The starting design is a nanobody modelled against an SseB protein N-terminal domain-containing protein from Actinomycetes, with all three CDRs touching the target.

Target sequence: MTDDANDGTTRAGNALHRLALDHDDSAALGALATSDVLVPDVSDPARDNGDARVVRLPVAEQPDGQQFVPTFTSERRLVDALPSVGRYRRVPLAALLRTWPAGDLMLAVDPGTEEGITLPAEGVRALAALAD

Starting binder sequence: QVQLVESGGGLVQPGGSLRLSCVASGFTSGLKLLNWFRQAPGKEREFVAGVLTASSIPYYADSVKGRFTVSRDDAKNTVYLQMNSLKPEDTGVYYCKRYFLRTQYELWGQGTQVTVSS

Structure prediction before any mutation:
């Protein structure tokens, strides 16, 4: 039932699959919270001065103005959703959660797929608590 | 038919306690957040407390940590907000919200008034 081809992102993909089968699977939520995801790399070397400490969140916007950060559980899902993205990074989801800005920014995991989820800011904070 | 009904609000003195209930009905599938929000007169609605699933770790706003406790009773399809050591600044209308993670649909109850006054 599981596929280990994508190392740390395999945990995230397996977690989403389990959540699609059992909506109250707390262990799967915990597994997601402690997993890696792929994130489009929107760094700007000219503005970042090559400083690795500068982390830019890739913010996308829906037609109604709702803003979200797209993340992906596999390269296939990233490429399928964002075929023109040239660079991406594999990051621990917990690292994104710890630095989440205030406001209405949502987190999307595998947006546009049947198993994907989108969390509002309060849901991001709840997920972060599971990573501790 | 999907509904959220809050109850348990009232008038209480500072330092007192109240327990709010949110009874949900008509829900079928999907991942969801069940959260409490509140709105004081003349202010924006703010997050208070919530959970992702029936057994997940609850999350609290900084202003209520240590005083409020969220819990769930799945047999009754009910979420509770136990509010202790209440302060005048806790006064407001308390709303229960469900947010469905996969469809991004949100549903609000009608609210229950909490007034903390001597």
């Amino acid at each position: 039932m599981t596929d280990d081809a994508n190392d740390g992102t395999t945990r995230a993909g397996n977690a989403l699959h389990r959540l699609a089968l059992d909506h109250d699977d707390s262990a799967a939520l915990g597994a997601l919270a402690t997993s890696d995801v792929l994130v489009p790399d929107v760094s700007d070397p000219a503005r970042d001065n090559g400083d690795a400490r500068v982390v830019r969140l890739p913010v996308a916007e829906q037609p109604d103005g709702q803003q979200f950060v797209p993340t992906f559980t596999s390269e296939r899902r990233l490429v399928d959703a964002l075929p023109s993205v040239g660079r991406y990074r594999r990051v621990p989801l917990a690292a994104l959660l710890r630095t989440w800005p205030a406001g209405d920014l949502m987190l999307a995991v595998d947006p546009g797929t049947e198993e994907g989820i989108t969390l509002p800011a309060e849901g991001v904070r709840a997920l972060a608590a599971l990573a501790d | 038919q999907v509904q959220l009904v809050e109850s348990g609000g009232g008038l209480v003195q500072p330092g007192g306690s109240l327990r709010l209930s949110c009874v949900a009905s008509g829900f079928t599938s999907g991942l969801k957040l069940l959260n409490w929000f509140r709105q004081a007169p003349g202010k924006e609605r703010e997050f208070v407390a919530g959970v992702l699933t029936a057994s997940s770790i609850p999350y609290y706003a900084d202003s209520v940590k240590g005083r409020f406790t969220v819990s769930r009773d799945d047999a009754k399809n009910t979420v509770y907000l136990q509010m202790n050591s209440l302060k005048p600044e806790d006064t407001g209308v308390y709303y229960c919200k469900r947010y469905f993670l996969r469809t991004q649909y949100e549903l609000w109850g009608q609210g229950t008034q909490v007034t903390v006054s001597s």

Numbering runs sequentially along each chain and follows no antibody scheme. In CDR3, L101 forms a backbone-to-backbone hydrogen bond with target strand residue T118, and K97 makes a salt bridge with target E122, which framework residues F37 and F47 also touch. CDR2 rests on target helix residues L29, R125, A126 and L130, while CDR1 reaches target H23 and P120. All structures and binding effects here are computed, not measured. Each trial mutates the reference, the best design so far.

## Trial 1: S56->R and Q104->Y

Binder S56 in CDR2 has no steady contact, while Q104 in CDR3 lies against target T118. Does this variant bind less well than the reference?

Yes, it is predicted to bind less well. It has no reliable placement on the target. Tyrosine may fit poorly beside the strand, but either mutation could be responsible.

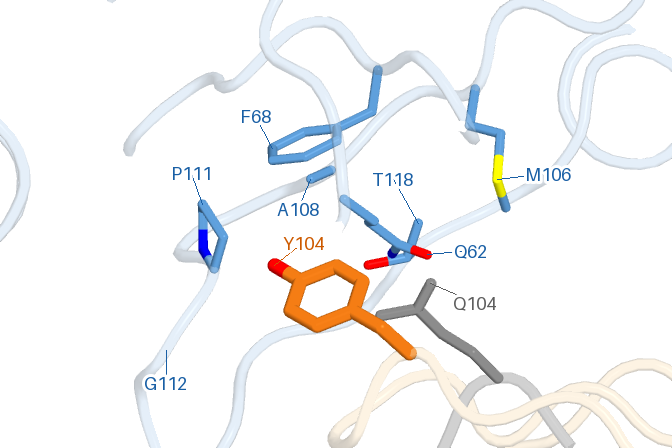
Q104->Y near target Q62, M106 and T118, with the old side chain gray, the new one orange and target residues blue. Dashes in these pictures mark polar contacts in a single prediction; the description keeps to bonds found in a majority of the models.

## Trial 2: S56->D and I57->V

Binder S56 lacks a stable partner, and its neighbor I57 touches target L130. Do these mutations affect binding?

They seem to: predicted binding weakens. The model settles on no clear pose. Valine is one carbon smaller than isoleucine and may cover the target leucine less well, though its effect is not isolated.

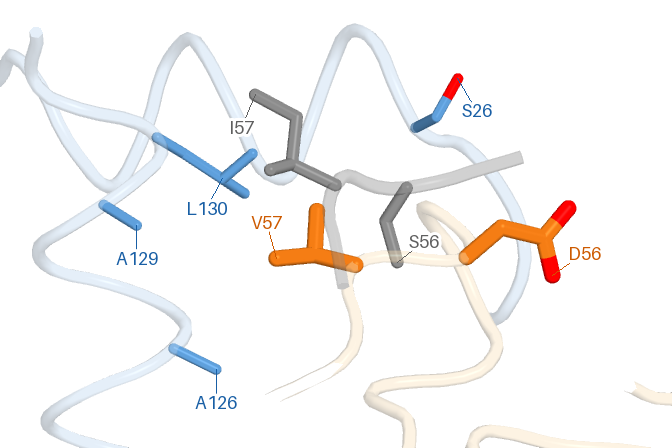
I57->V and S56->D near target S26, A126, A129 and L130.

## Trial 3: Y59->R and Y99->R

Y59 in CDR2 rests on target R125 and A126, and Y99 in CDR3 on target M106 and P120. Does the nanobody bind better with two arginines?

No, it is predicted to bind worse. Its placement is uncertain. Plausibly, flexible cations substitute poorly for rings on nonpolar surfaces, and target R125 may repel binder R59.

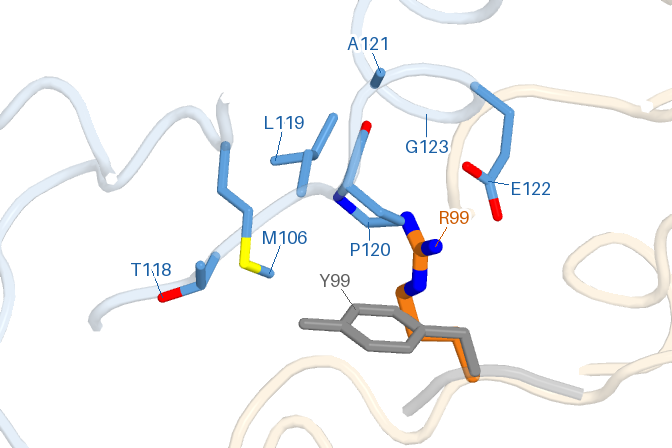
Y99->R, overlaid on the reference pose, near target M106, T118 and P120.

## Trial 4: N35->Y and Y59->Q

N35 in CDR1 grazes target E122, and binder Y59 covers target R125 and A126. Does this variant bind less well than the reference?

Yes, modelled binding is weaker, and the starting design remains the reference. No dependable pose emerges. Losing the ring at 59 or crowding position 35 could each explain the result.

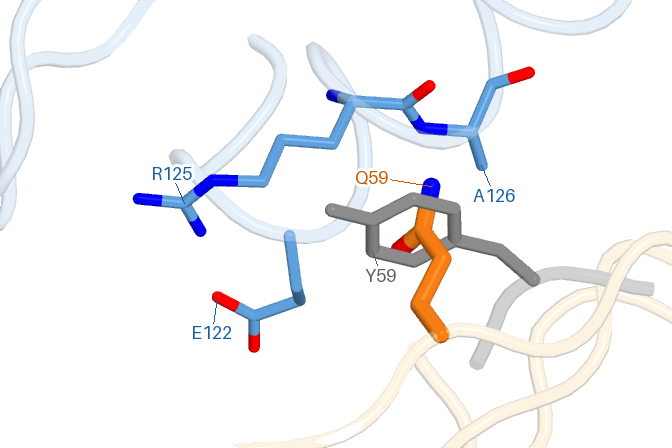
Y59->Q near target E122, R125 and A126.

## Trial 5: F100->Y and Y105->R

Both residues sit in CDR3, and neither touches the target consistently. Do these mutations affect binding?

They seem to: predicted binding improves greatly, and both are carried into the new reference. Neither new side chain makes a steady contact. Elsewhere, binder A54 gains contact with target L29, binder S55 meets target L130, and binder Y99 hydrogen-bonds to the target T118 backbone. Binder L31 loosens from target L19 and H23. The benefit may be indirect, through loop shape, and cannot be assigned to either mutation alone.

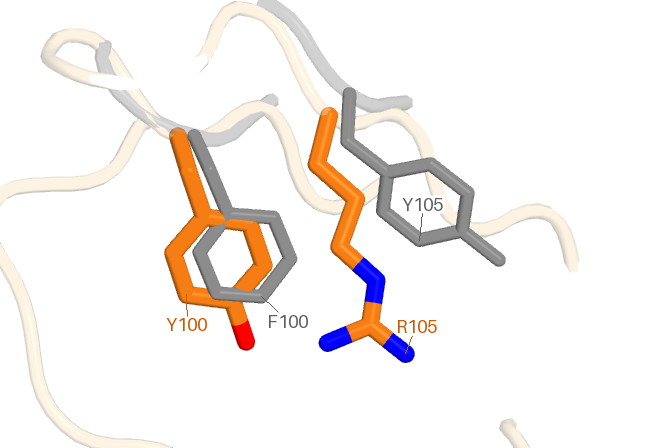
F100->Y and Y105->R, with no target residue close enough to draw.

## Trial 6: Y59->W and L101->F

Binder Y59 now touches target E122 and A126. Binder L101 lies against target I117 and L119 while pairing with the T118 backbone. Does the nanobody bind better with these larger side chains?

No, it is predicted to bind far worse. The variant cannot be placed with confidence. Extra bulk may push the paired backbones apart or fit badly against the target helix.

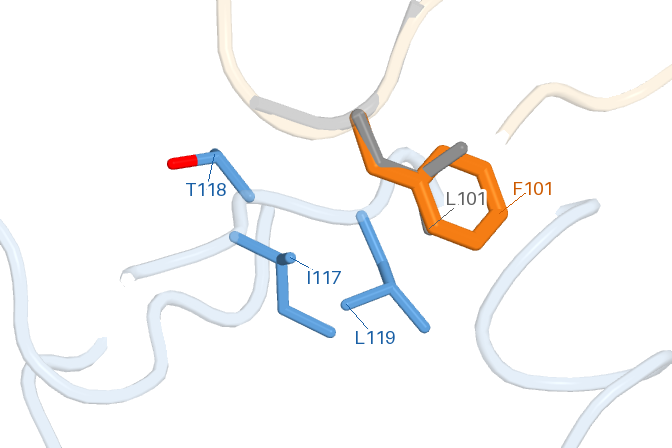
L101->F near target I117, T118 and L119.

## Trial 7: G30->Q and Q104->I

In CDR1, the G30 backbone hydrogen-bonds to target H23. Binder Q104 hydrogen-bonds to target Q62 and touches T118. Does this variant bind less well than the reference?

Yes, far less well in the prediction. Its pose is unresolved. An isoleucine side chain cannot make glutamine's hydrogen bond, and position 30 may need glycine's backbone freedom.

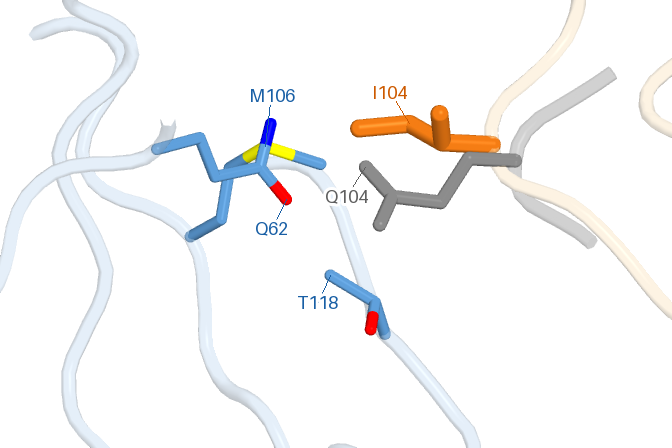
Q104->I, overlaid on the reference pose, near target Q62, M106 and T118.

## Trial 8: G30->R and Y99->K

Binder G30 bonds through its backbone to target H23. Binder Y99 rests on target T118 and P120 and hydrogen-bonds to the T118 backbone. Do these mutations affect binding?

They seem to: computed binding weakens sharply. No trustworthy pose results. Lysine lacks the flat ring that suits a proline surface, and losing glycine may again strain CDR1.

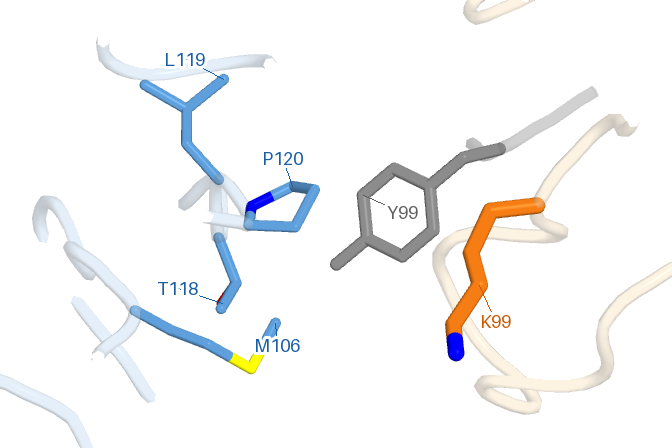
Y99->K, overlaid on the reference pose, near target M106, T118 and P120.

## Trial 9: G30->A and S55->P

Binder G30 has its backbone bond to target H23, and S55 in CDR2 touches target L130. Does the nanobody bind better with this pair?

No, it is expected to bind far worse. The model finds no convincing placement. Both mutations restrict the backbone and may distort their loops. Even alanine could be too much at 30, although the proline alone might explain the loss.

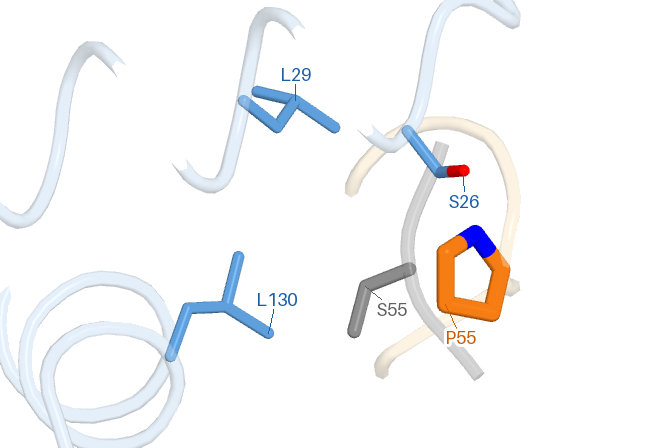
S55->P near target S26, L29 and L130.

## Trial 10: A54->N and I57->F

In CDR2, A54 sits against target D24 and L29, and I57 against target L130. Does this variant bind less well than the reference?

Yes, predicted binding is much weaker. Binder N54 hydrogen-bonds to target D24 and the H23 backbone, and through its own backbone to target S26, but no longer touches target L29. Binder F57 keeps contact with target L130, while binder S55 loses it. The new bonds, which compete with water, may not repay the lost leucine contacts.

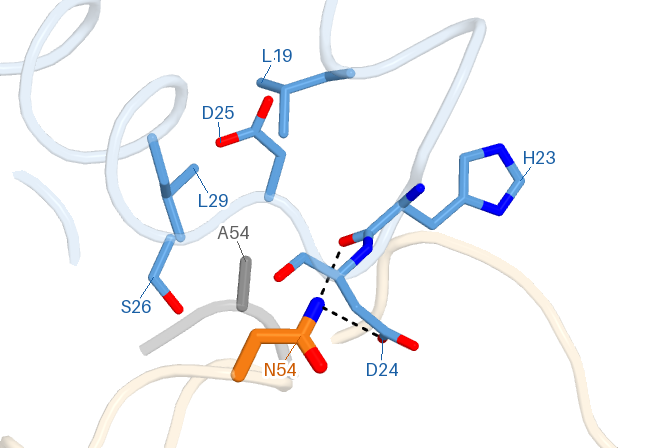
A54->N near target H23, D24, S26 and L29.

## Trial 11: S29->N and Q104->L

S29 in CDR1 only brushes target H23, while binder Q104 bonds to target Q62 and touches T118. Do these mutations affect binding?

They seem to: modelled binding falls steeply. There is no reliable pose to inspect. Leucine, like isoleucine, removes the amide at 104, suggesting that its hydrogen bond matters, though binder N29 may contribute.

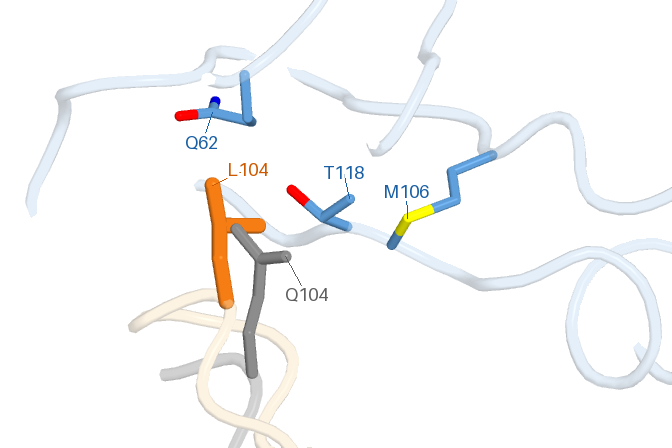
Q104->L near target Q62, M106 and T118.

## Trial 12: L31->M and A54->M

L31 in CDR1 lightly touches target L19, H23 and I117, and binder A54 meets target D24 and L29. Does the nanobody bind better with two methionines?

No, the prediction is far worse. Binder M31 settles against target L19 and H23, binder M54 adds target H23 to alanine's partners, and framework F37 gains contact with target E122. These added contacts do not explain the loss.

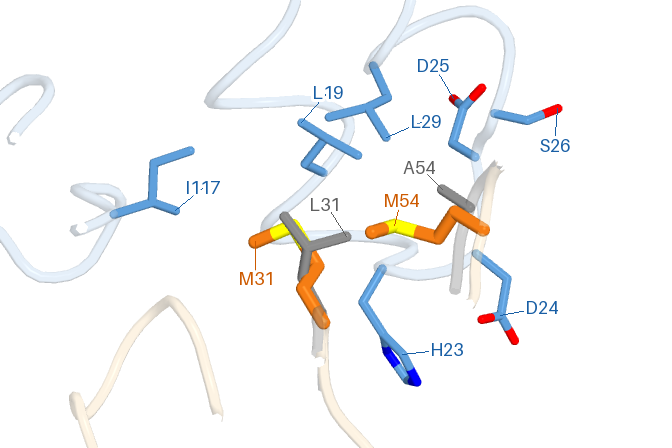
A54->M and L31->M near target L19, H23, D24 and L29.

## Trial 13: S29->G and S55->F

Binder S29 skims target H23, and binder S55 touches target L130. Does this variant bind less well than the reference?

Yes, it is computed to bind far less well. Binder G29 has no steady contact. Binder F55 reaches target L130, but binder I57 loses its hold there. The ring may displace a useful neighbor, or glycine may loosen CDR1.

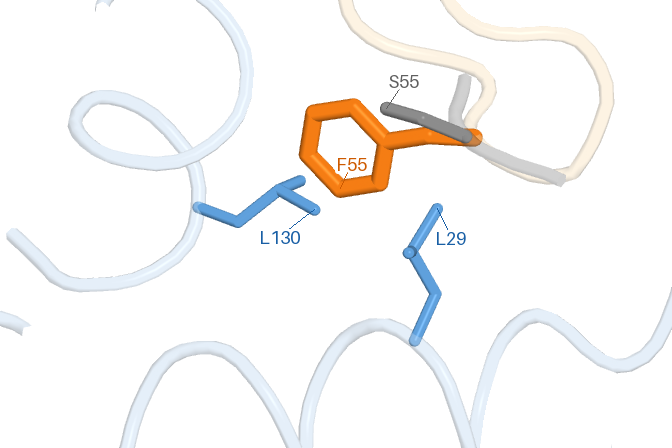
S55->F near target L29 and L130.

## Trial 14: S29->R and L33->F

In CDR1, S29 grazes target H23, while L33 lies over target P120 and G123. Do these mutations affect binding?

They seem to: predicted binding weakens greatly. Binder R29 just reaches target D24, and binder F33 meets target L119, G123 and A126. Binder L31 gains target D24, and binder N35 and F37 gain target E122. However, binder A54 and S55 lose their contacts with target D24, L29 and L130. The ring may tilt the nanobody at CDR2's expense, though arginine could share the blame.

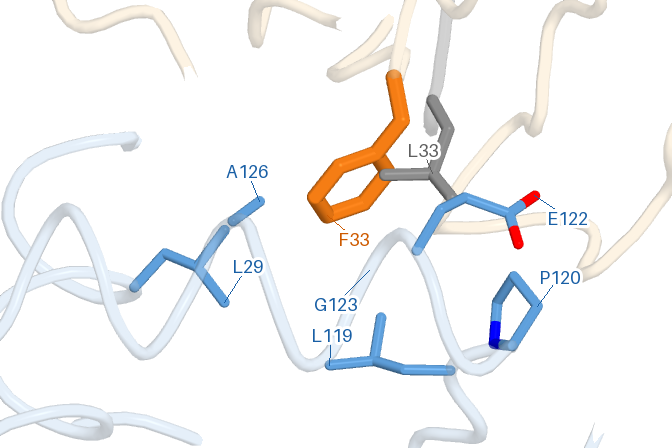
L33->F near target L119, P120, G123 and A126.

## Trial 15: L52->M and S56->D

In CDR2, L52 touches target L29, and S56 has no lasting contact. Does the nanobody bind better with this pair?

Yes, it is predicted to bind better, and the variant becomes the reference. Binder M52 still touches target L29 and binder D56 has no steady partner, so the contacts leave the gain unexplained. Flexible methionine may fit the leucine more comfortably. S56->D also appears in trial 2, which casts suspicion on I57->V there, although the backgrounds differ.

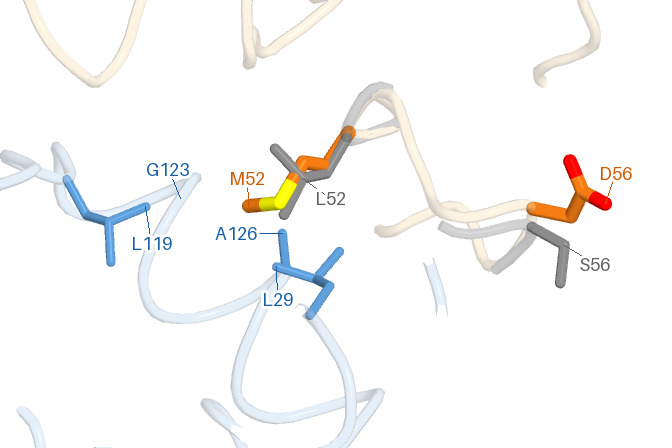
L52->M and S56->D near target L29, L119, G123 and A126.

## Trial 16: L33->F and Y59->F

Binder L33 now covers target P120, E122 and G123, and binder Y59 rests on target R125 and A126. Does this variant bind less well than the reference?

Yes, it is predicted to bind far less well. Binder F33 loses target E122 and binder F59 loses target R125, while their other contacts remain. Leucine's shape may suit the start of the helix better than a ring, and tyrosine's hydroxyl may help it reach the arginine.

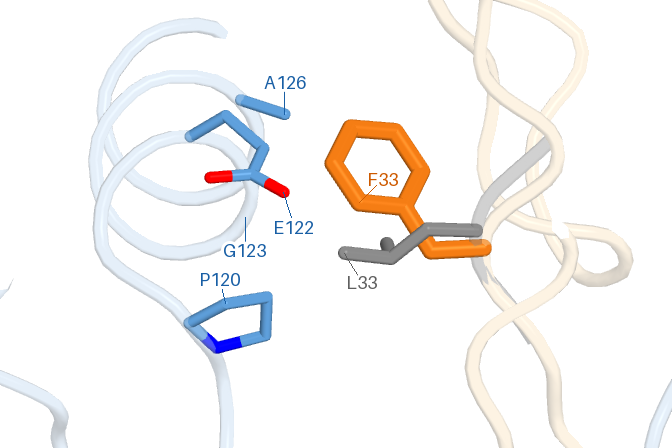
L33->F near target P120, E122, G123 and A126.

## What the predictions favor

The best design comes from trial 15 and carries L52->M, S56->D, F100->Y and Y105->R. It has a confidently modelled interface and is predicted to bind far better than the start.

Final binder sequence: QVQLVESGGGLVQPGGSLRLSCVASGFTSGLKLLNWFRQAPGKEREFVAGVMTASDIPYYADSVKGRFTVSRDDAKNTVYLQMNSLKPEDTGVYYCKRYYLRTQRELWGQGTQVTVSS

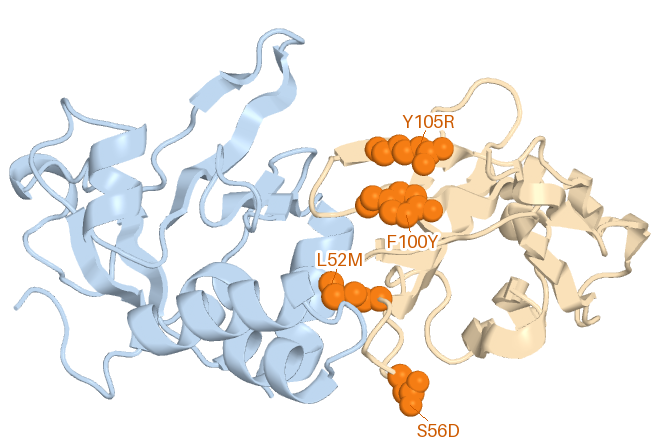
The final complex, with the target pale blue, the binder pale orange and side chains that differ from the start as orange spheres.

Because the mutations come in pairs, preferences at single positions are inferences. Along the target strand, the predictions favor a binder with leucine at 101 pairing with the T118 backbone, tyrosine at 99 covering target M106 and P120, and glutamine at 104 bonding to target Q62. Binder K97, F37 and F47 meet target E122, and binder R102 bonds to the target E114 backbone, though none of these is varied.

Against the target helices, the predictions favor aliphatic side chains at binder positions 33, 52 and 57, tyrosine at 59, and small residues at 54 and 55. They also favor keeping binder G30, along with D56, Y100 and R105, which arrive in improved variants without steady contacts of their own. They disfavor charges in place of the interface tyrosines, nonpolar replacements at 104, and added bulk at 33, 54, 55, 57 or 101, even when it brings new contacts.